An arginine near the end of a short helix stands out on the surface considered here, flanked by a tyrosine on one side and a pair of glycines on the other. It belongs to a YCII-related domain-containing protein from unclassified Betaproteobacteria, the target of a helical minibinder of 63 residues. Every structure and outcome described here is computed, and none rests on a measurement of binding.

Target sequence: MMYAILCFDRPDSAALRDAHRAAHQKFLNENSKKILLGGPLKNTPDGPSTGALIVVDCATREEAEALIGADPFYRGGVYETVSVRAFKQVFPQARS

Starting binder sequence: SELARRIRHLEGQYDYRMEIIASGEASPEVVRQLKALLRELVRRGRRLGIATPEQIREVAALP

Predicted complex (target, then binder):
């Protein structure tokens, strides 16, 4: 099962992001087998990160929620909101 | 359960933020932000009935 995890940063969270960046990268590396697609969101292409989109392969919504709950950005207060939704890939088509 | 999940998320956030503050390695701005976030976290946990007495006391004692 796939889940899309959509995260939006708190205002004025840049210092928190900097402080937790190394721990966050380690968390991502440790869970890389579960992450199908991941990266920061930005309000403008050249601007700072303002969130994240992470698509994960988890058996249940509860597992996806536990995964993001362990993220140092979540634990450290970088994210203001986090949404977890079941995801069905339509594009690119997963064939052949 | 949903209640168990909320308790785990609160505890995970609480412990992590307290650990960073206690390390002495975070900048004054990061420490200030983490203290504000801890106070907010515990206020919400109290409204939901899931904050522990220790969490409530420790946050109230933050300088």

That arginine is target R75, and the binder's first helix runs past it. Binder R5 forms a salt bridge with target E65, while binder H9 and Q13 each lie against target Y74 and hydrogen-bond to it. The backbone of binder G12 hydrogen-bonds to target R75. Binder Y16 rests among target H20, P72, R75 and G76, and binder R17 bonds to the backbone of target R75, close to the like charge of target R10.

From the second helix, binder V30 meets target A15 and A19, and binder Q33 and L34 cover target L16, with Q33 also bonding to the backbone of target D12. Binder L37 lies against target R10 and G77, and binder E40 forms a salt bridge with the same R10. Each candidate is made from the best design so far, called the baseline, and is compared with it. All substitutions are in the binder.

The first candidate carries Y16->L and ranks far worse than the starting design. Tyrosine spreads over target H20, P72, R75 and G76 and makes a hydrogen bond to H20. Leucine is shorter and has no polar group, and with it the binder cannot be placed reliably on the target. Position 16 appears sensitive, but there are no trustworthy new contacts to show why.

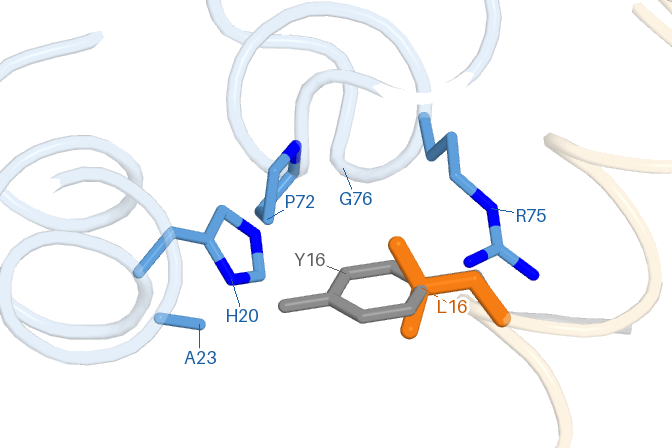
Y16->L, overlaid on the earlier design's pose, with the old side chain in gray, the new one in orange, and target H20, A23, P72, R75 and G76 in blue. Each close-up shows one of several predicted models, with close polar atoms joined by dashes; some don't hold up in repeat predictions, and the text doesn't count them.

The substitution I7->R, also in the first helix, is expected to enhance affinity. Neither residue makes a lasting contact with the target, so the interface does not explain the gain. Arginine is generally comfortable in a helix and in water, and it may benefit the binder's own structure. R7 becomes part of the baseline.

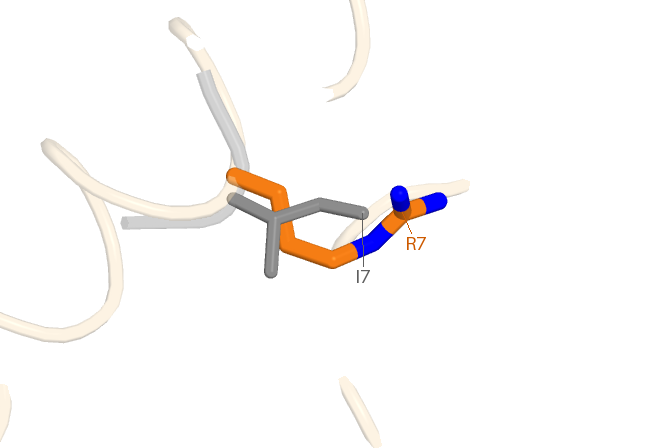
I7->R, with no target residue near enough to be drawn.

On this new baseline, Y16->L gives a far poorer predicted binder. Here the leucine can be located, and it touches only target R75. The hydrogen bond to target H20 is gone, along with the packing against H20, P72 and G76. In this sequence, leucine seems to leave most of the patch uncovered, and Y16 stays.

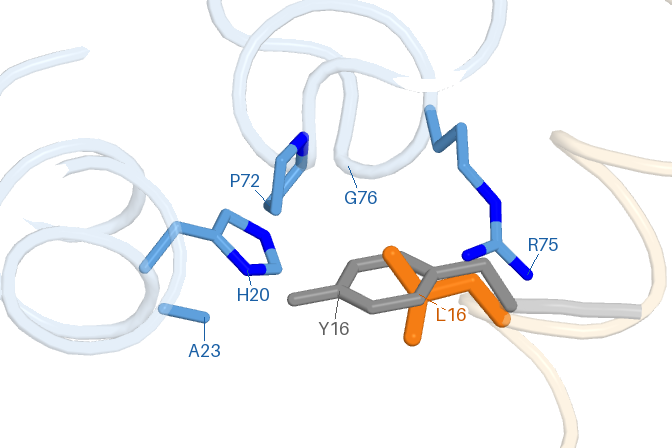
Y16->L beside target H20, A23, P72, R75 and G76.

E40->K reverses a charge on the second helix, and the candidate ranks about level with the baseline. The glutamate's salt bridge to target R10 disappears, and the lysine finds no steady partner. A salt bridge open to water often contributes little, because both charges are well solvated when apart, and that may be the case here. The baseline keeps E40.

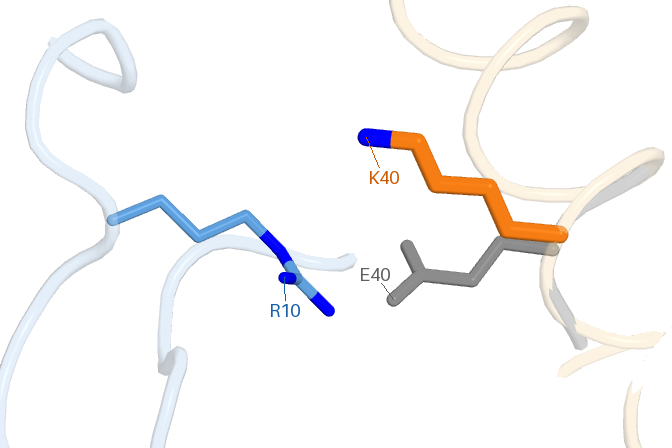
E40->K with target R10.

The next candidate combines Y16->K and R17->K, which together are expected to reduce affinity sharply. In the baseline, the tyrosine covers the patch around target H20 and P72, while the arginine lies along target R75 and bonds to its backbone. With two lysines, no dependable binding arrangement emerges. A new positive charge near target R75 could be unfavorable, as could the loss of the arginine's guanidinium group, but the two effects cannot be separated.

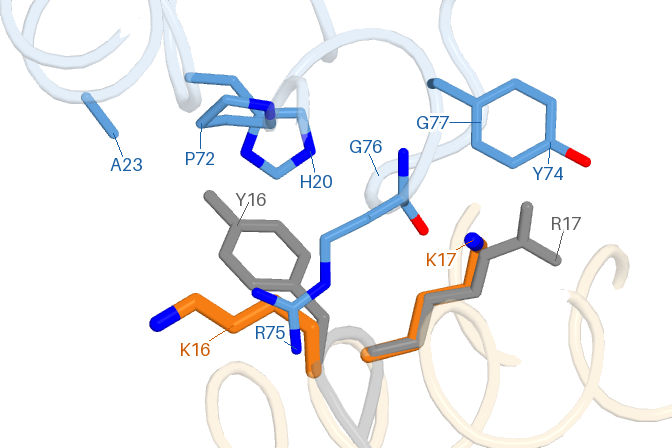
Y16->K and R17->K, superimposed on the earlier design's pose, with target H20, A23, P72, Y74, R75, G76 and G77.

Pairing Q13->K with I20->T, both in the first helix, produces a better predicted binder. Lysine does what glutamine did, lying against target Y74 and hydrogen-bonding to it. Its run of methylene groups and terminal donor are a reasonable match for a tyrosine. Threonine, like the isoleucine before it, only grazes target H20. These nearly unchanged contacts do not account for the improvement, and neither substitution can be credited alone. Both join R7 in the baseline.

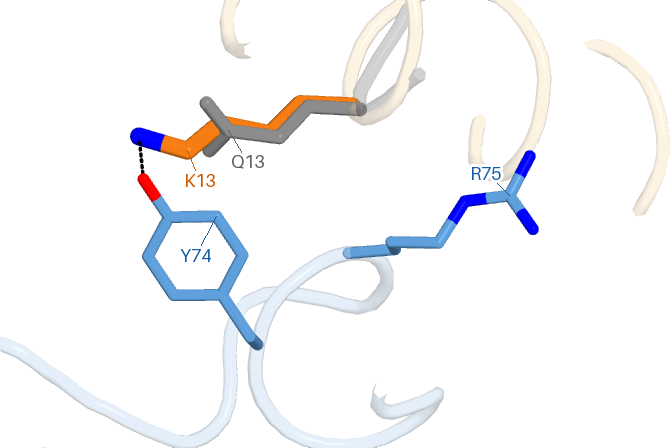
Q13->K next to target Y74 and R75.

With E29->A, near the start of the second helix, predicted affinity is essentially unchanged. The glutamate merely brushes target A15, and the alanine has no persistent contact. This fits a position at the rim of the interface where the side chain contributes little, and the substitution is not carried forward.

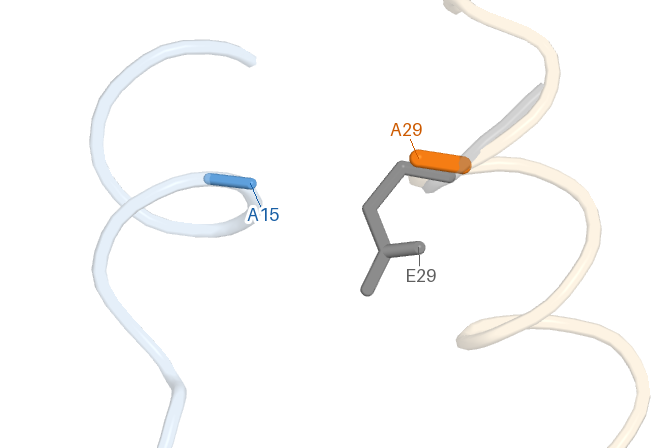
E29->A near target A15.

A candidate bearing Y16->W and Q33->N ranks far worse. The original residues serve different parts of the site: the tyrosine bonds to target H20, and the glutamine lies on target L16 while reaching the backbone of target D12. The altered binder has no well-defined position on the target. Tryptophan may be too bulky, or asparagine too short to reach the backbone, but either could be responsible.

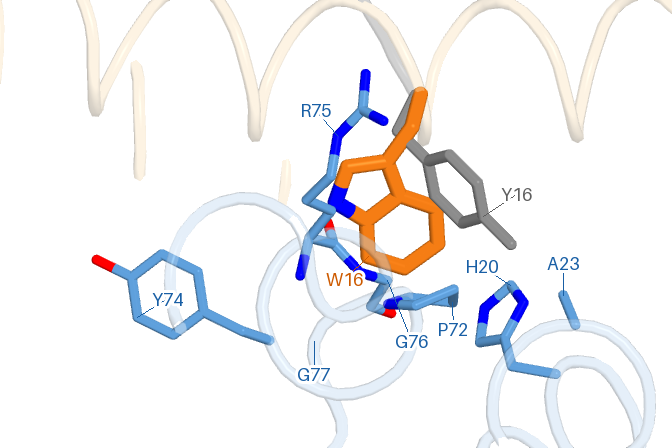
Y16->W, laid over the earlier design's pose, with target H20, A23, P72, Y74, R75, G76 and G77.

K13->R exchanges one positive side chain for another and leaves the ranking about where it was. Arginine still lies against target Y74 and extends its packing to target R75, but it lacks the lysine's hydrogen bond to Y74. Elsewhere, binder H9 gains a bond to the backbone of target E65. The gains and the loss plausibly offset one another, and K13 remains.

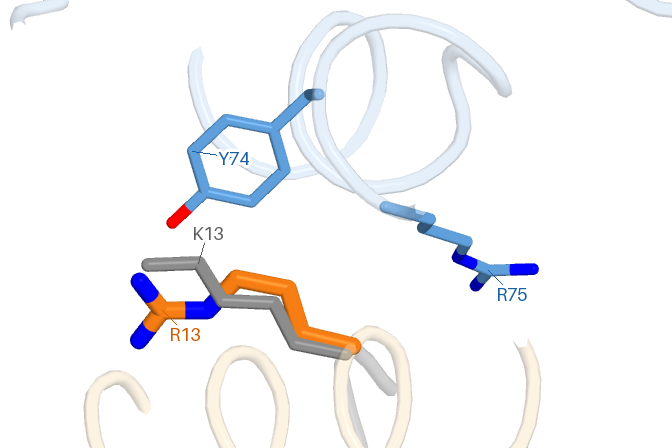
K13->R alongside target Y74 and R75.

In the second helix, L37->I is expected to reduce affinity greatly. Leucine touches both target R10 and G77, whereas isoleucine retains only R10. The change also reaches the first helix: binder H9 loses its hold on target Y74 and binder R5 its packing against target E65, although binder R17 picks up contacts with target G76 and the backbone of Y74. Isoleucine has the same volume as leucine but branches closer to the backbone. That difference in shape may be enough to shift how the whole binder sits, and L37 is kept.

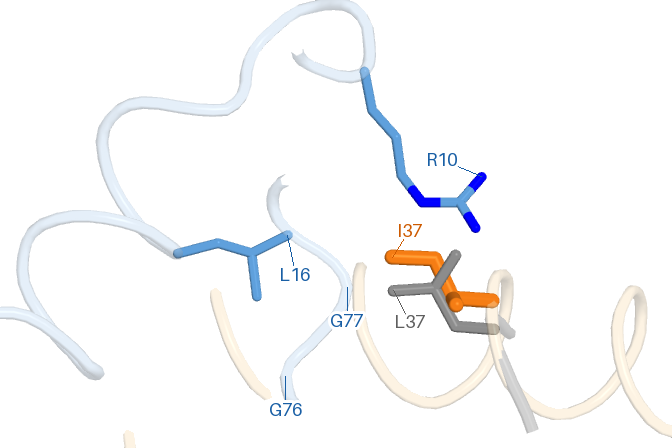
L37->I among target R10, L16, G76 and G77.

The candidate with R17->N is a much poorer predicted binder. Asparagine preserves the hydrogen bond to the backbone of target R75 but no longer lies against that residue. Farther along the helix, binder R5 loses its salt bridge and packing with target E65, and binder K13 loses its bond to target Y74. The backbone bond alone is apparently insufficient, and the length of arginine may help hold the helix in place.

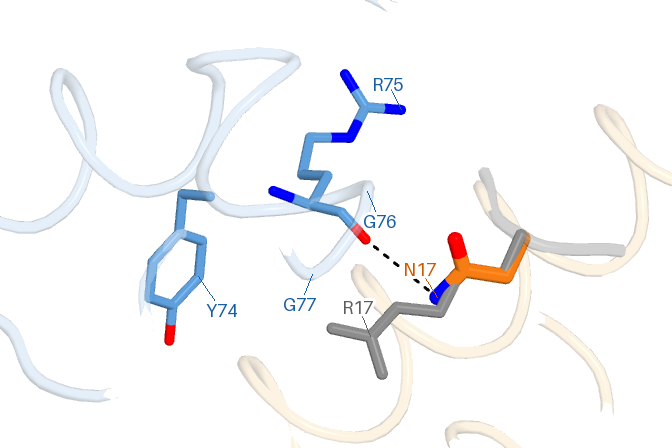
R17->N with target Y74, R75, G76 and G77.

Y16->D puts a short acidic residue in the first helix, and it ranks far below the baseline. Aspartate still hydrogen-bonds to target H20 and touches target R75, and binder R17 gains contact with target G76. What position 16 loses is its packing against target H20, P72 and G76. The comparison suggests that covering this patch matters more than bonding to the histidine. A carboxylate is also costly to withdraw from water.

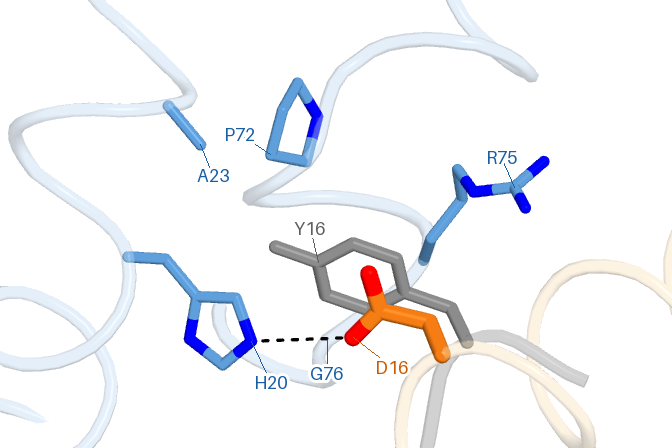
Y16->D facing target H20, A23, P72, R75 and G76.

For L37->Y, the prediction is a large reduction in affinity. Tyrosine keeps the contact with target R10 and reaches target L16, but gives up target G77. Isoleucine loses the same glycine contact. Because glycine has no side chain, a partner can approach its backbone closely, and leucine seems to have the shape for that approach.

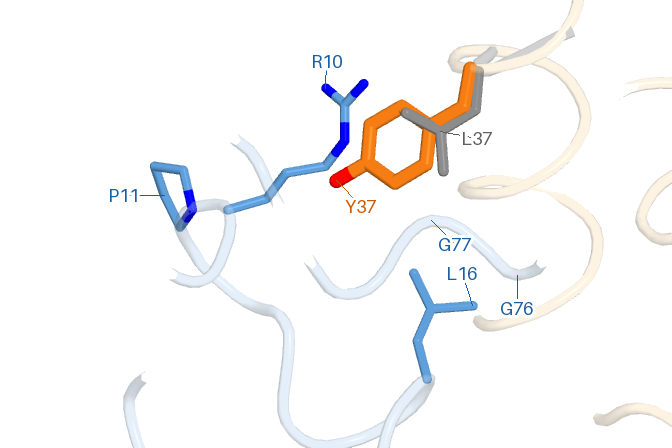
L37->Y with target R10, P11, L16, G76 and G77.

Trimming a side chain to a methyl group with R17->A makes a far poorer predicted binder. Alanine has no steady contact with the target, so both the packing and the backbone bond at target R75 are lost. As with asparagine, binder K13 also stops bonding to target Y74. The repeated pattern supports the inference that R17 steadies its neighbors as well as making contacts of its own.

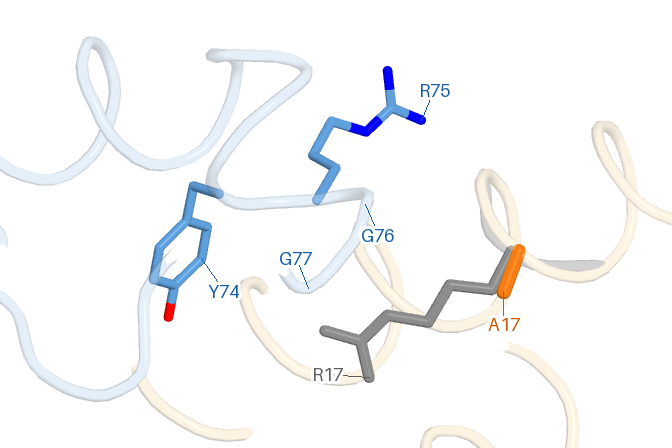
R17->A beside target Y74, R75, G76 and G77.

When R17->W and L37->Y are made together, the candidate ranks far worse. The baseline residues engage target R75, R10 and G77, but the version with two aromatic rings yields no credible complex. Since L37->Y is already strongly unfavorable alone, this result says little about tryptophan itself. The baseline retains R17 and L37.

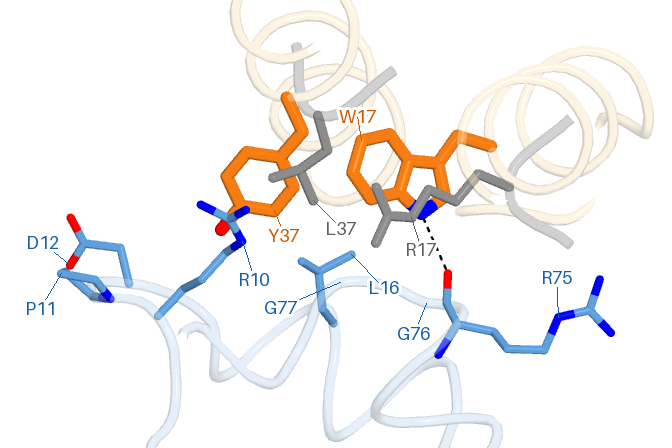
L37->Y and R17->W with target R10, P11, D12, L16, R75, G76 and G77.

Another pair, Y16->M and Q33->Y, is expected to reduce affinity, though less severely. Methionine covers target H20, P72, R75 and G76 as tyrosine does, without the hydrogen bond to H20. The new tyrosine at position 33 stays against target L16 but bonds to the backbone of target P11 in place of D12, and binder R17 gains contact with target G76. A flexible nonpolar chain can evidently occupy the patch in the model. The decline could stem from either substitution, and neither is adopted.

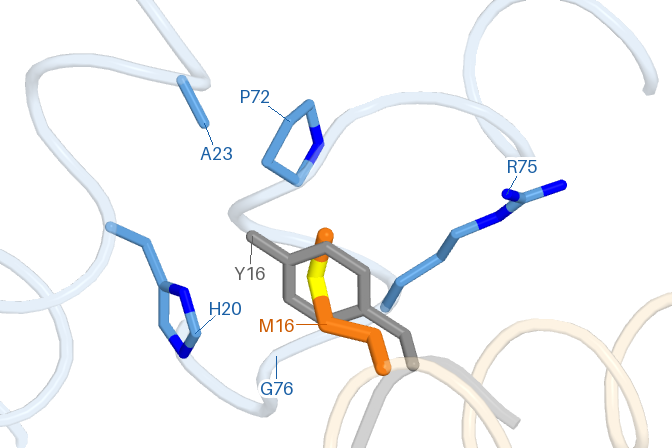
Y16->M among target H20, A23, P72, R75 and G76.

The single substitution Y16->I gives a much poorer predicted binder. The tyrosine's contacts around target H20 and P72 have no identifiable replacement, because the binder's placement becomes uncertain. Branching next to the backbone restricts isoleucine in a helix, which may keep it from extending over the patch.

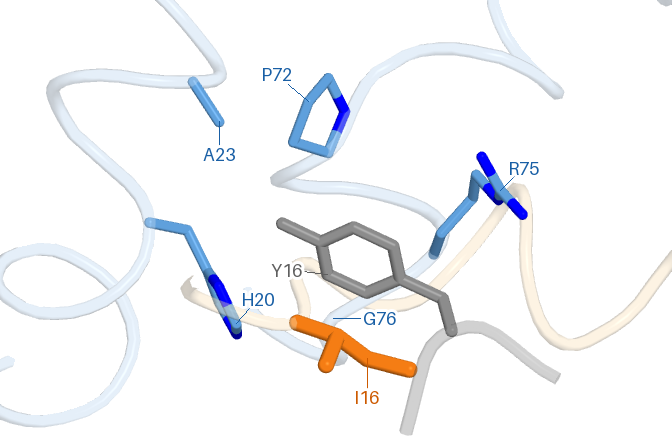
Y16->I, placed on the earlier design's pose, with target H20, A23, P72, R75 and G76.

Y16->L, now made in the baseline containing R7, K13 and T20, ranks better and is carried forward. Leucine lies against target H20, P72 and R75. It lacks the tyrosine's hydrogen bond to H20 and its contact with target G76, but binder R17 now packs against that glycine. The hydrogen bond is therefore dispensable in this design.

The earlier candidate in which leucine touches only target R75 differs from this one solely at positions 13 and 20, each about a helical turn from position 16. K13 and T20 may let the leucine settle more fully onto the patch, although their roles are not isolated and variation between predictions may also contribute. A substitution's effect in one sequence need not hold once its neighbors change.

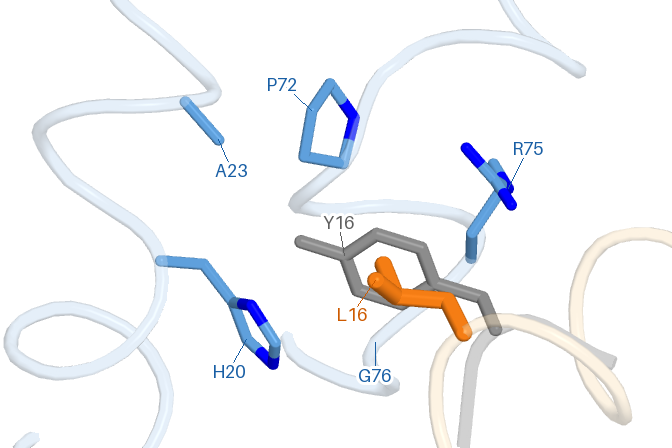
Y16->L with target H20, A23, P72, R75 and G76.

This candidate is the best design overall. It carries I7->R, Q13->K, Y16->L and I20->T, ranks far better than the starting design, and has a confidently predicted interface.

Final binder sequence: SELARRRRHLEGKYDLRMETIASGEASPEVVRQLKALLRELVRRGRRLGIATPEQIREVAALP

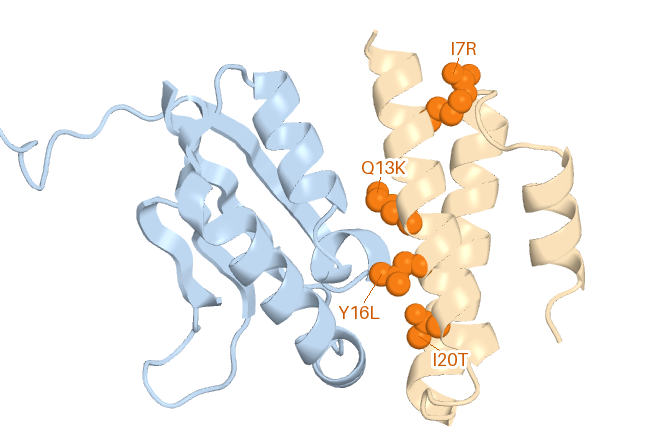
The whole final complex, with the target in pale blue, the binder in pale orange, and the side chains that differ from the start as orange spheres.

Against this target, the predictions favor a first helix that follows the stretch from target E65 to G76. Binder R5 supplies a positive charge for target E65, H9 and K13 combine packing with hydrogen bonds at target Y74, and the backbone of G12 bonds to target R75. Position 17 does best with arginine, which offers both length and a hydrogen-bond donor. Position 16 calls for an uncharged side chain that covers target H20, P72 and R75: tyrosine is preferred with the original neighbors, and leucine once K13 and T20 are present.

On the second helix, the predictions favor leucine at position 37, against target R10 and G77. Binder V30, Q33 and L34 cover the nonpolar surface of target A15, L16 and A19, though none of these is varied alone. The acidic side chains at positions 29 and 40 appear to matter little. The choices to avoid are a charged residue or isoleucine at position 16, a short side chain at 17, and isoleucine or tyrosine at 37.